The target was a DUF1127 domain-containing protein from Rhodobacterales, possibly a single domain of it.

Target sequence: MAITRSNSGLDAVFDAGRTFFNQKMDHMRRAQAKRRVYRATYHEFSVLTDRDLKDLGIPRSNIKRLAMEAAYGC

Starting nanobody, numbered sequentially along the chain: QVQLVESGGGLVQAGGSLRLSCAASGSDFSIHLWGWYRQAPGKQRELVAAINAFGVAFYADSVKGRFTLSRDNAKNTVYLQMNSLKPEDTAVYYCNVEDTDRYWGQGTQVTVSS

This is the structural model for those sequences.
Amino acid sequence: MAITRSNSGLDAVFDAGRTFFNQKMDHMRRAQAKRRVYRATYHEFSVLTDRDLKDLGIPRSNIKRLAMEAAYGC
Amino acid sequence: QVQLVESGGGLVQAGGSLRLSCAASGSDFSIHLWGWYRQAPGKQRELVAAINAFGVAFYADSVKGRFTLSRDNAKNTVYLQMNSLKPEDTAVYYCNVEDTDRYWGQGTQVTVSS
Repeated sequence: MAITRSNSGLDAVFDAGRTFFNQKMDHMRRAQAKRRVYRATYHEFSVLTDRDLKDLGIPRSNIKRLAMEAAYGC
Repeated sequence: QVQLVESGGGLVQAGGSLRLSCAASGSDFSIHLWGWYRQAPGKQRELVAAINAFGVAFYADSVKGRFTLSRDNAKNTVYLQMNSLKPEDTAVYYCNVEDTDRYWGQGTQVTVSS
């Protein structure tokens, strides 16, 4: 009887490659999610009235910095 | 027809806590900026807290560290937890969604006694 090598070795290679791909895709998804937060925060504050921004203590010149902080923590 | 309903106000001693709720119906506002405003007698309405679609909240300096804004998109509702309340927090509180400037509900009265 011939010993037929199962797909176990090939499955391990595919599993390792799928794991690396999924890790890379997850990193890109998190980066995209952060960019969505940045753009949404920037837009939403940009359309607030000057009175609303004053009430929150936010100069219009600071909207970019606040959107960066909201999205990236920095 | 869009409706915003504020609730949770009341009379509380200084240092106390209240939790306000704002439930929306008639449309899905899960992608919108929500705000809590307040108006004390003889004063202009002021924006005290806002929260975006991603749960990032912003606060007026006068309420930072004491108020916490959160949202529950499944219930189309936002919550304002107000801690360490002061007499100067006494006001009618209104919620609003960014694109419904025209529609202000009756609000909910918050009264903080010394």

All structures and effects on binding described here were computed rather than measured.

The first variant combined L33→I in the nanobody's CDR1 with F54→L in CDR2 and was predicted to be deleterious. Both mutations kept a hydrophobic side chain while altering its shape. Neither this variant nor the starting design could be placed reliably on the target, so contacts offered no explanation. The starting design remained the baseline.

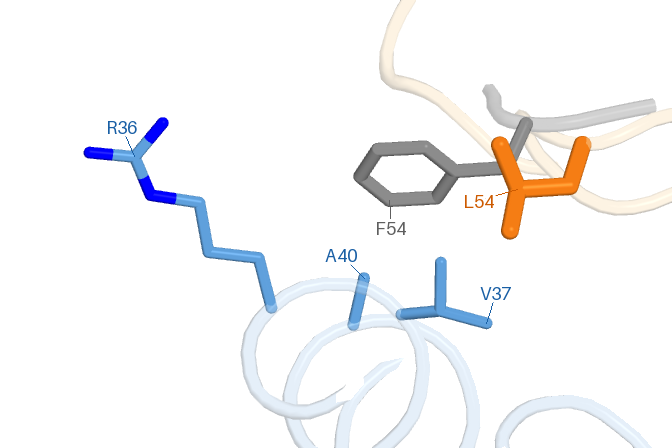
Binder mutation F54→L near target R36, V37 and A40, with the old side chain in gray, the new one in orange and target residues in blue. Only one of the repeated predictions is pictured each time, with dashes for its possible hydrogen bonds; a bond that most other predictions lack is treated as absent in the text.

Pairing L33→I with F54→W was also disfavored by the calculation. Tryptophan offered a larger aromatic surface than phenylalanine, but the binding mode stayed uncertain.

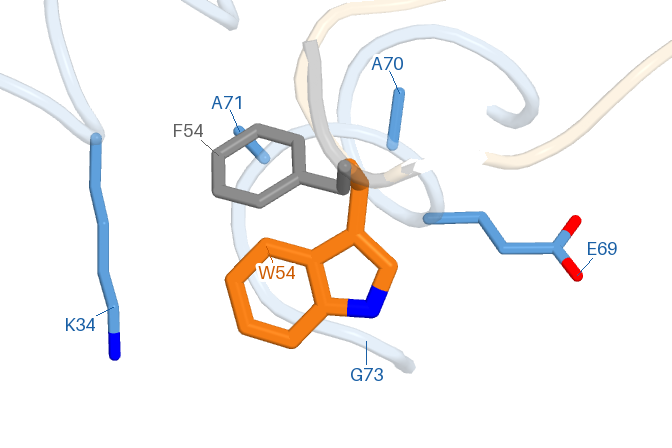
F54→W with target K34, E69, A70, A71 and G73, the old binder superimposed on the new pose.

L33→N together with Y59→D in CDR2 was predicted to be deleterious. The pair traded a hydrophobic and an aromatic side chain for small polar ones, one negatively charged. Again there was no dependable complex to interpret.

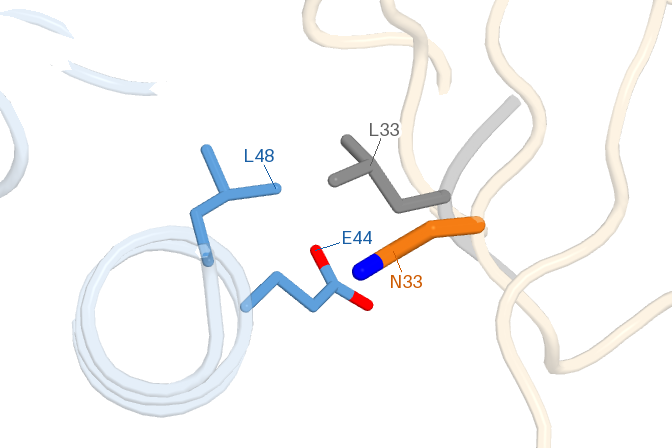
L33→N beside target E44 and L48.

The single mutation L33→R was predicted to be beneficial, and it became the baseline. The nanobody now took up a well-defined position, with R33 hydrogen bonding to the backbone of target E44 and lying against target E44 and L48. Arginine plausibly suited this spot because its hydrocarbon stem can cover a leucine while its charged tip donates hydrogen bonds. Nearby in CDR2, N52 hydrogen bonded to target T41, and F54 and F58 rested on largely nonpolar surfaces.

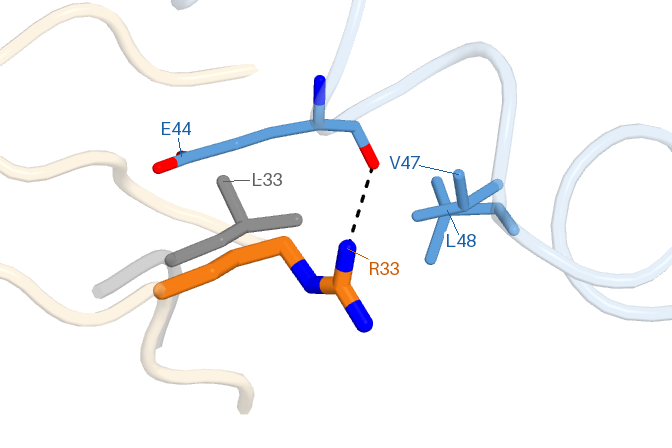
L33→R with target E44, V47 and L48.

The calculation strongly disfavored a variant carrying R33→K with N52→R and F58→M in CDR2. In the baseline, N52 had touched target E44 as well as bonding to T41, while F58 had covered target T41, F45, I58 and L66. The variant lost its defined orientation. Lysine preserved the charge at position 33, but with three interface residues altered at once, no single one could be blamed.

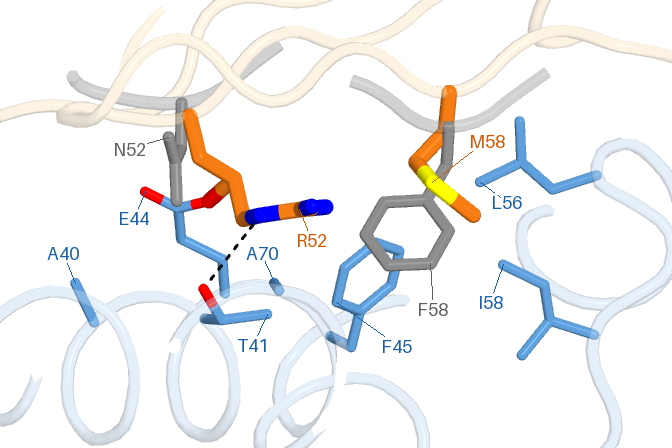
F58→M and N52→R among target A40, T41, E44, F45, L56, I58 and A70.

R33→G alone was predicted to be deleterious. Glycine had no side chain to replace arginine's hydrogen bond or its packing against target E44 and L48, and the complex became uncertain. This suggested that position 33 needed a side chain able to reach the target, although added loop flexibility may also have mattered.

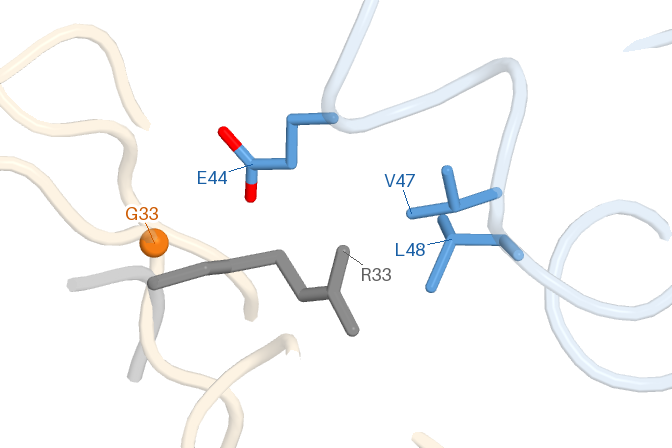
R33→G opposite target E44, V47 and L48.

Two adjacent CDR2 mutations, N52→Y and A53→H, were predicted to be strongly deleterious. N52 had bonded to target T41 and leaned on target E44, which A53 only grazed. With rings at both positions, no reliable binding mode remained. A reasonable inference was that this stretch, lying close against a target helix, had little room for bulky groups.

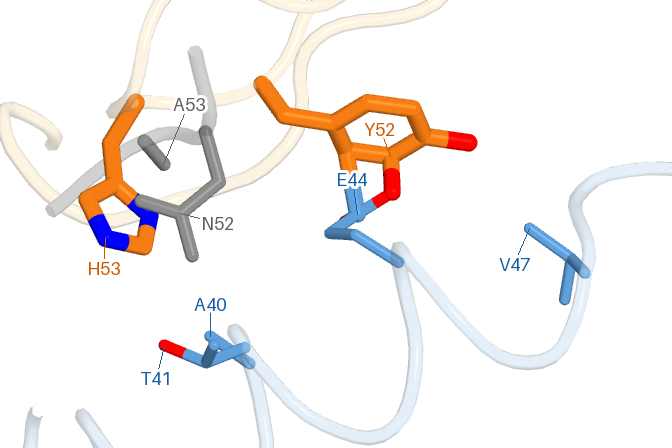
N52→Y and A53→H facing target A40, T41, E44 and V47.

R33→M with F54→W was disfavored. Methionine kept a long stem but lacked arginine's hydrogen-bond donors, and tryptophan enlarged a ring that had sat on target R36, V37 and A40. Either could have caused the loss of a dependable placement.

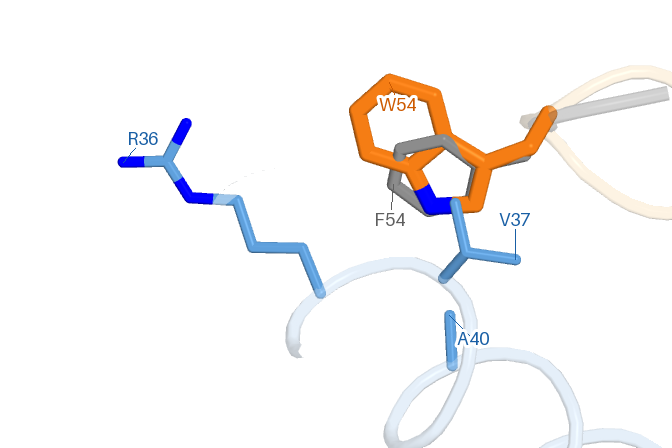
F54→W near target R36, V37 and A40, the variant overlaid on the earlier design's pose.

Combining I31→V in CDR1 with V56→P and Y59→N in CDR2 was predicted to be deleterious. I31 had made no consistent contact, V56 had touched target A70, and Y59 had just brushed target L56. The variant could not be positioned with confidence. Proline restricts the backbone and may have distorted CDR2, but its effect was not isolated.

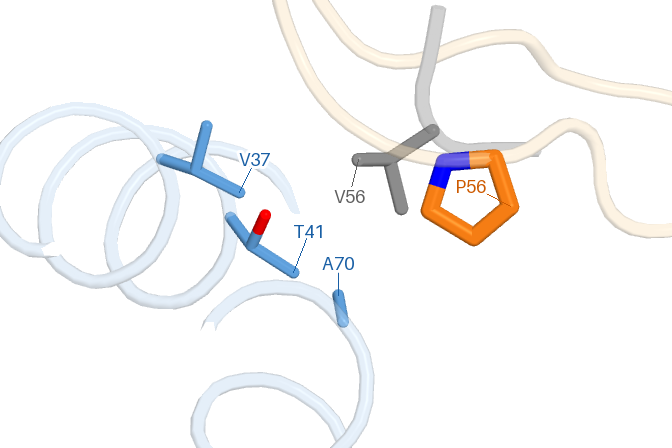
V56→P with target V37, T41 and A70.

F58→I was predicted to be neutral, so the baseline kept its phenylalanine. The ring had contacted target T41, F45, I58 and L66. Isoleucine retained F45 and I58, gave up the other two and reached target L56, which binder A60 now also touched. The gains and losses apparently balanced, suggesting that this hydrophobic patch did not require an aromatic partner.

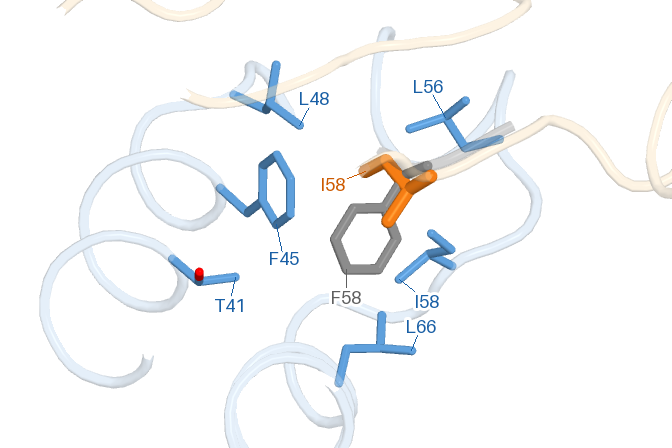
F58→I with target T41, F45, L48, L56, I58 and L66.

The calculation disfavored F54→D combined with F58→M. Both phenylalanines had been part of the interface, and without them the binding mode was unresolved. Aspartate might have paired with target R36, but it was a poor chemical match for target V37 and A40. Flexible methionine may also have filled the patch around target F45 less well.

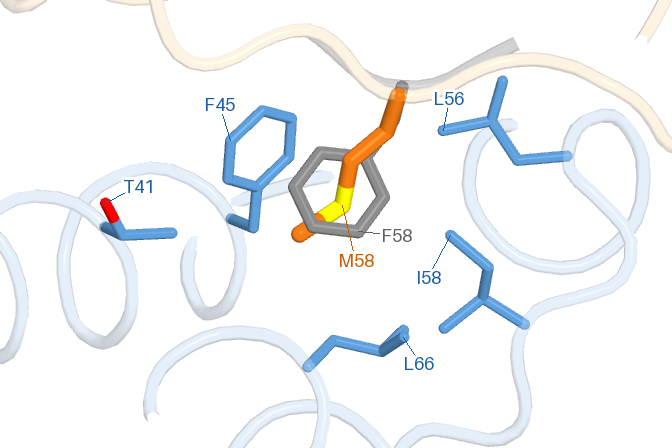
F58→M beside target T41, F45, L56, I58 and L66.

V56→Q with R102→Y in CDR3 was predicted to be deleterious. Glutamine put a longer, polar side chain where valine had met target A70, whereas R102 had no persistent contact to lose. That made position 56 the more obvious suspect, though the variant gave no trustworthy complex to check this against.

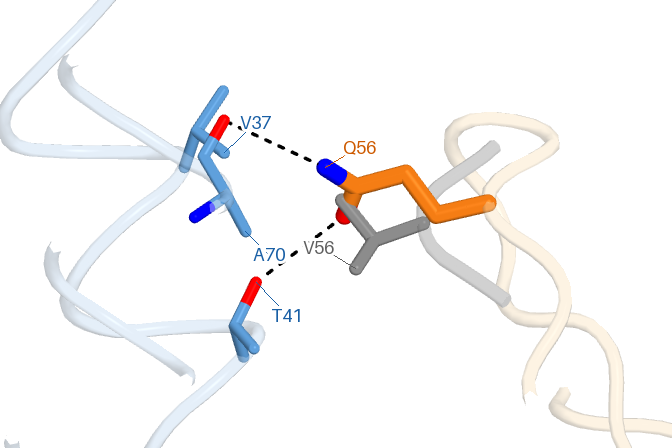
V56→Q near target V37, T41 and A70.

A variant with R33→L, F58→L and R102→N was predicted to be strongly beneficial, and all three mutations entered the baseline. L33 kept the contact with target L48 but gave up those with E44. L58 settled on target F45, L56 and I58, no longer reaching T41 or L66. Around it, binder V56 gained target F45 and binder A60 gained target L56, while F54 lost target R36. N102, like the arginine before it, stayed clear of the target.

Position 33 had thus returned to its starting residue, so arginine's earlier advantage evidently depended on the rest of the sequence. Closer hydrophobic packing around target F45 was a plausible source of the gain, but this variant alone could not apportion the credit.

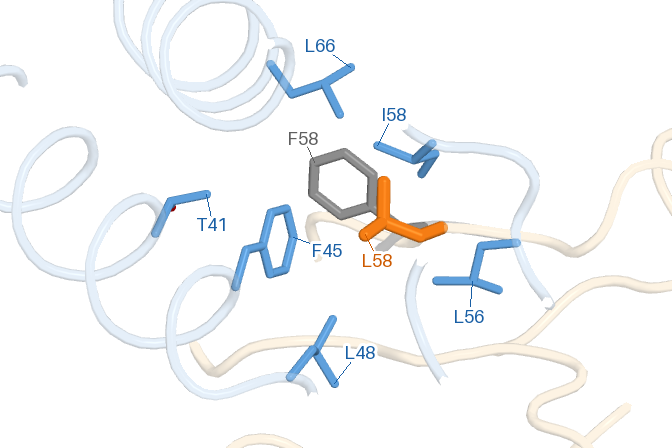
F58→L among target T41, F45, L48, L56, I58 and L66.

T100→K in CDR3 was neutral in the calculation and was not kept. Neither threonine nor lysine engaged the target consistently, so the added positive charge apparently had no partner.

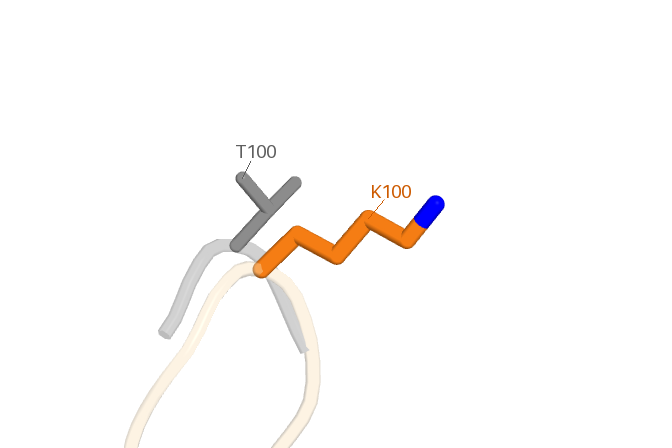
T100→K, with no target residue close enough to be drawn.

Together, L33→I, N52→L and F54→M were predicted to be strongly deleterious. I33 touched target E44 as well as L48, and M54 covered target V37 and A40 as phenylalanine had. L52 lay against target E44 and F45 but could not make asparagine's hydrogen bonds to T41 and E44.

The rest of the interface shifted too. Framework residues Y37 and Q44 lost their packing on target D52 and R51, respectively. On the other hand, binder L47 gained target D55, binder E46 moved away from the like charge of that aspartate, and the A53 backbone bonded to target E44. The lost hydrogen bonds at position 52 and the lost framework contacts may have outweighed these gains, although no mutation was tested separately.

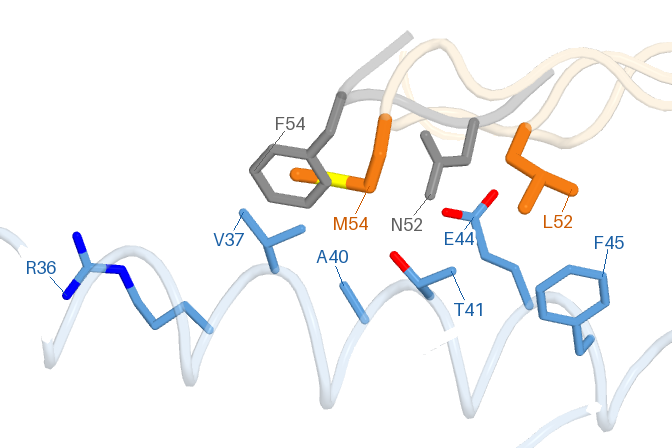
F54→M and N52→L with target R36, V37, A40, T41, E44 and F45.

L33→N with L58→G was heavily disfavored. One leucine had covered target L48, and the other target F45, L56 and I58. A polar amide and a glycine removed much of that hydrophobic surface, which probably explains why the nanobody no longer had a clear position.

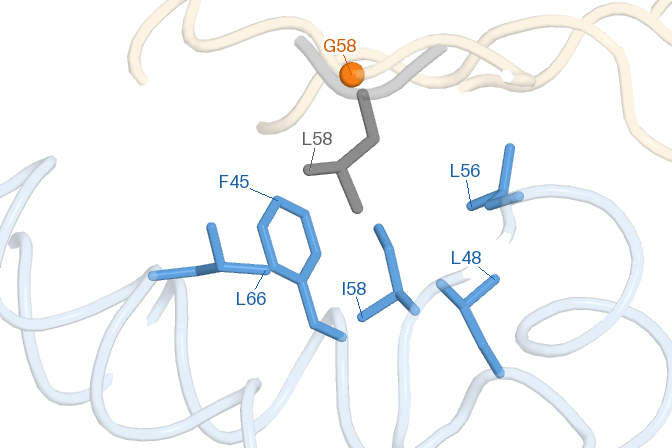
L58→G with target F45, L48, L56, I58 and L66, the variant superimposed on the earlier design's pose.

The single reversion L58→F was predicted to be strongly deleterious. Phenylalanine still touched target F45 and I58 but missed target L56. Its neighbors suffered as well: binder L33 lost target L48, N52 lost its packing on target E44, and V56 lost target F45. The larger, rigid ring seemed to keep the surrounding residues from seating. This isolated leucine at position 58 as important in this background, even though isoleucine had merely matched phenylalanine in the earlier one.

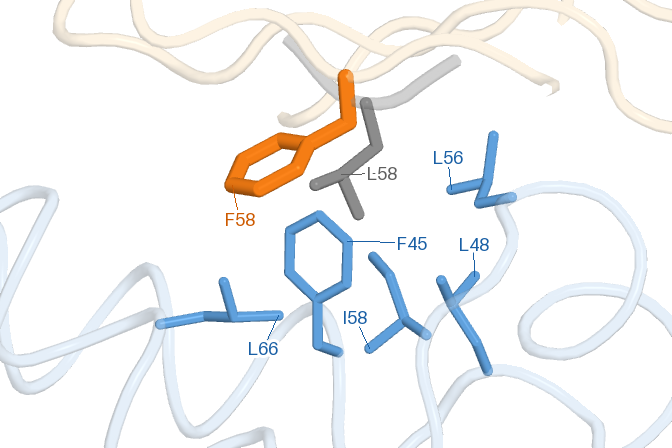
L58→F beside target F45, L48, L56, I58 and L66.

The calculation strongly disfavored the combination of L33→A, F54→S and Y59→M, which left the complex poorly defined. The first two mutations shortened side chains that had covered target L48 and target V37 and A40, while Y59 had only skimmed target L56. Reduced nonpolar contact was a likely cause, though the three effects could not be separated.

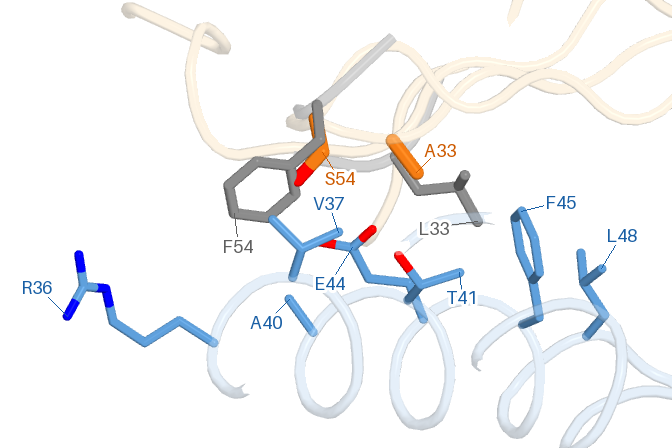
F54→S and L33→A with target R36, V37, A40, T41, E44, F45 and L48.

H32→K in CDR1 with A53→S in CDR2 was predicted to be strongly beneficial, and the pair became the baseline. H32 had made no stable contact, whereas K32 lay against target E44, bringing a positive side chain to an acidic one. A53 had only grazed that glutamate, but S53 hydrogen bonded to it through both backbone and side chain. Serine plausibly fitted because it added a hydroxyl with little bulk. Elsewhere, binder N52 gained target F45, F54 regained target R36, and L58 reached target L66. Both mutations converged on E44, and their individual shares were unknown.

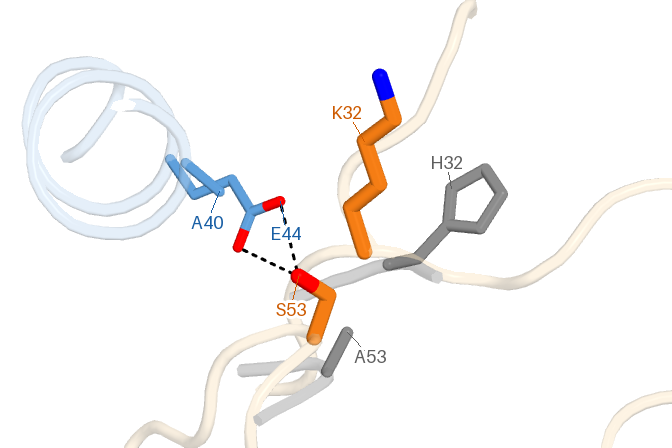
A53→S and H32→K with target A40 and E44.

This was the best design overall, strongly favored over the start by the calculation and modelled with a confident interface. It differed from the starting nanobody by H32→K, A53→S, F58→L and R102→N.

Final sequence: QVQLVESGGGLVQAGGSLRLSCAASGSDFSIKLWGWYRQAPGKQRELVAAINSFGVALYADSVKGRFTLSRDNAKNTVYLQMNSLKPEDTAVYYCNVEDTDNYWGQGTQVTVSS

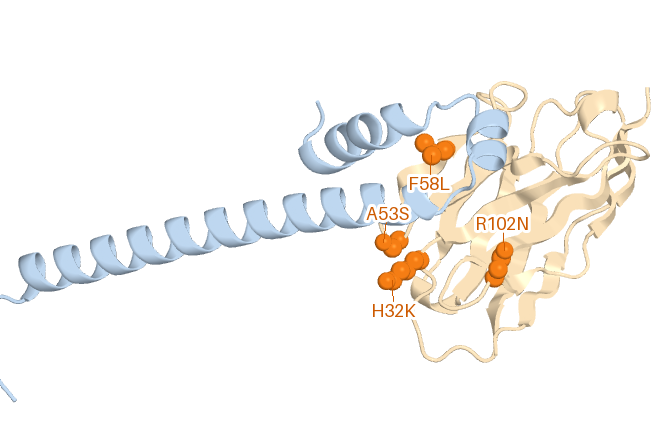
The whole final complex, with the target in pale blue, the binder in pale orange and side chains that differ from the start as orange spheres.

Taken together, the predictions favored a binder that covered the target's hydrophobic patch with medium-sized aliphatic side chains. Leucine at binder position 58 had the most direct support and met target F45, L56, I58 and L66. It was flanked by binder L33 on target F45 and L48, and by binder V56 on target T41, F45 and A70. Binder F54 covered target R36, V37 and A40, and every variant replacing it was disfavored, though always alongside other mutations.

Around target T41 and E44, the predictions favored compact hydrogen-bonding residues, N52 and S53, with K32 alongside the glutamate. The framework extended the modelled interface: binder Y37 bonded to target D52, binder Q44 and the R45 backbone bonded to target R51, and binder L47 met target D52, D55 and L56. These framework positions were never varied, nor was binder E46, which remained near the like-charged target D55. CDR3 contributed only binder E98 against target V47.

The calculations argued against phenylalanine at binder position 58 once L33 and N102 were present, and against glycine at 33. With less certainty, since the mutations came in groups, they also argued against large or nonpolar replacements for N52, a ring at 53, proline or glutamine at 56, and small or polar residues in place of the side chains at 33, 54 and 58 that covered the target's nonpolar surface.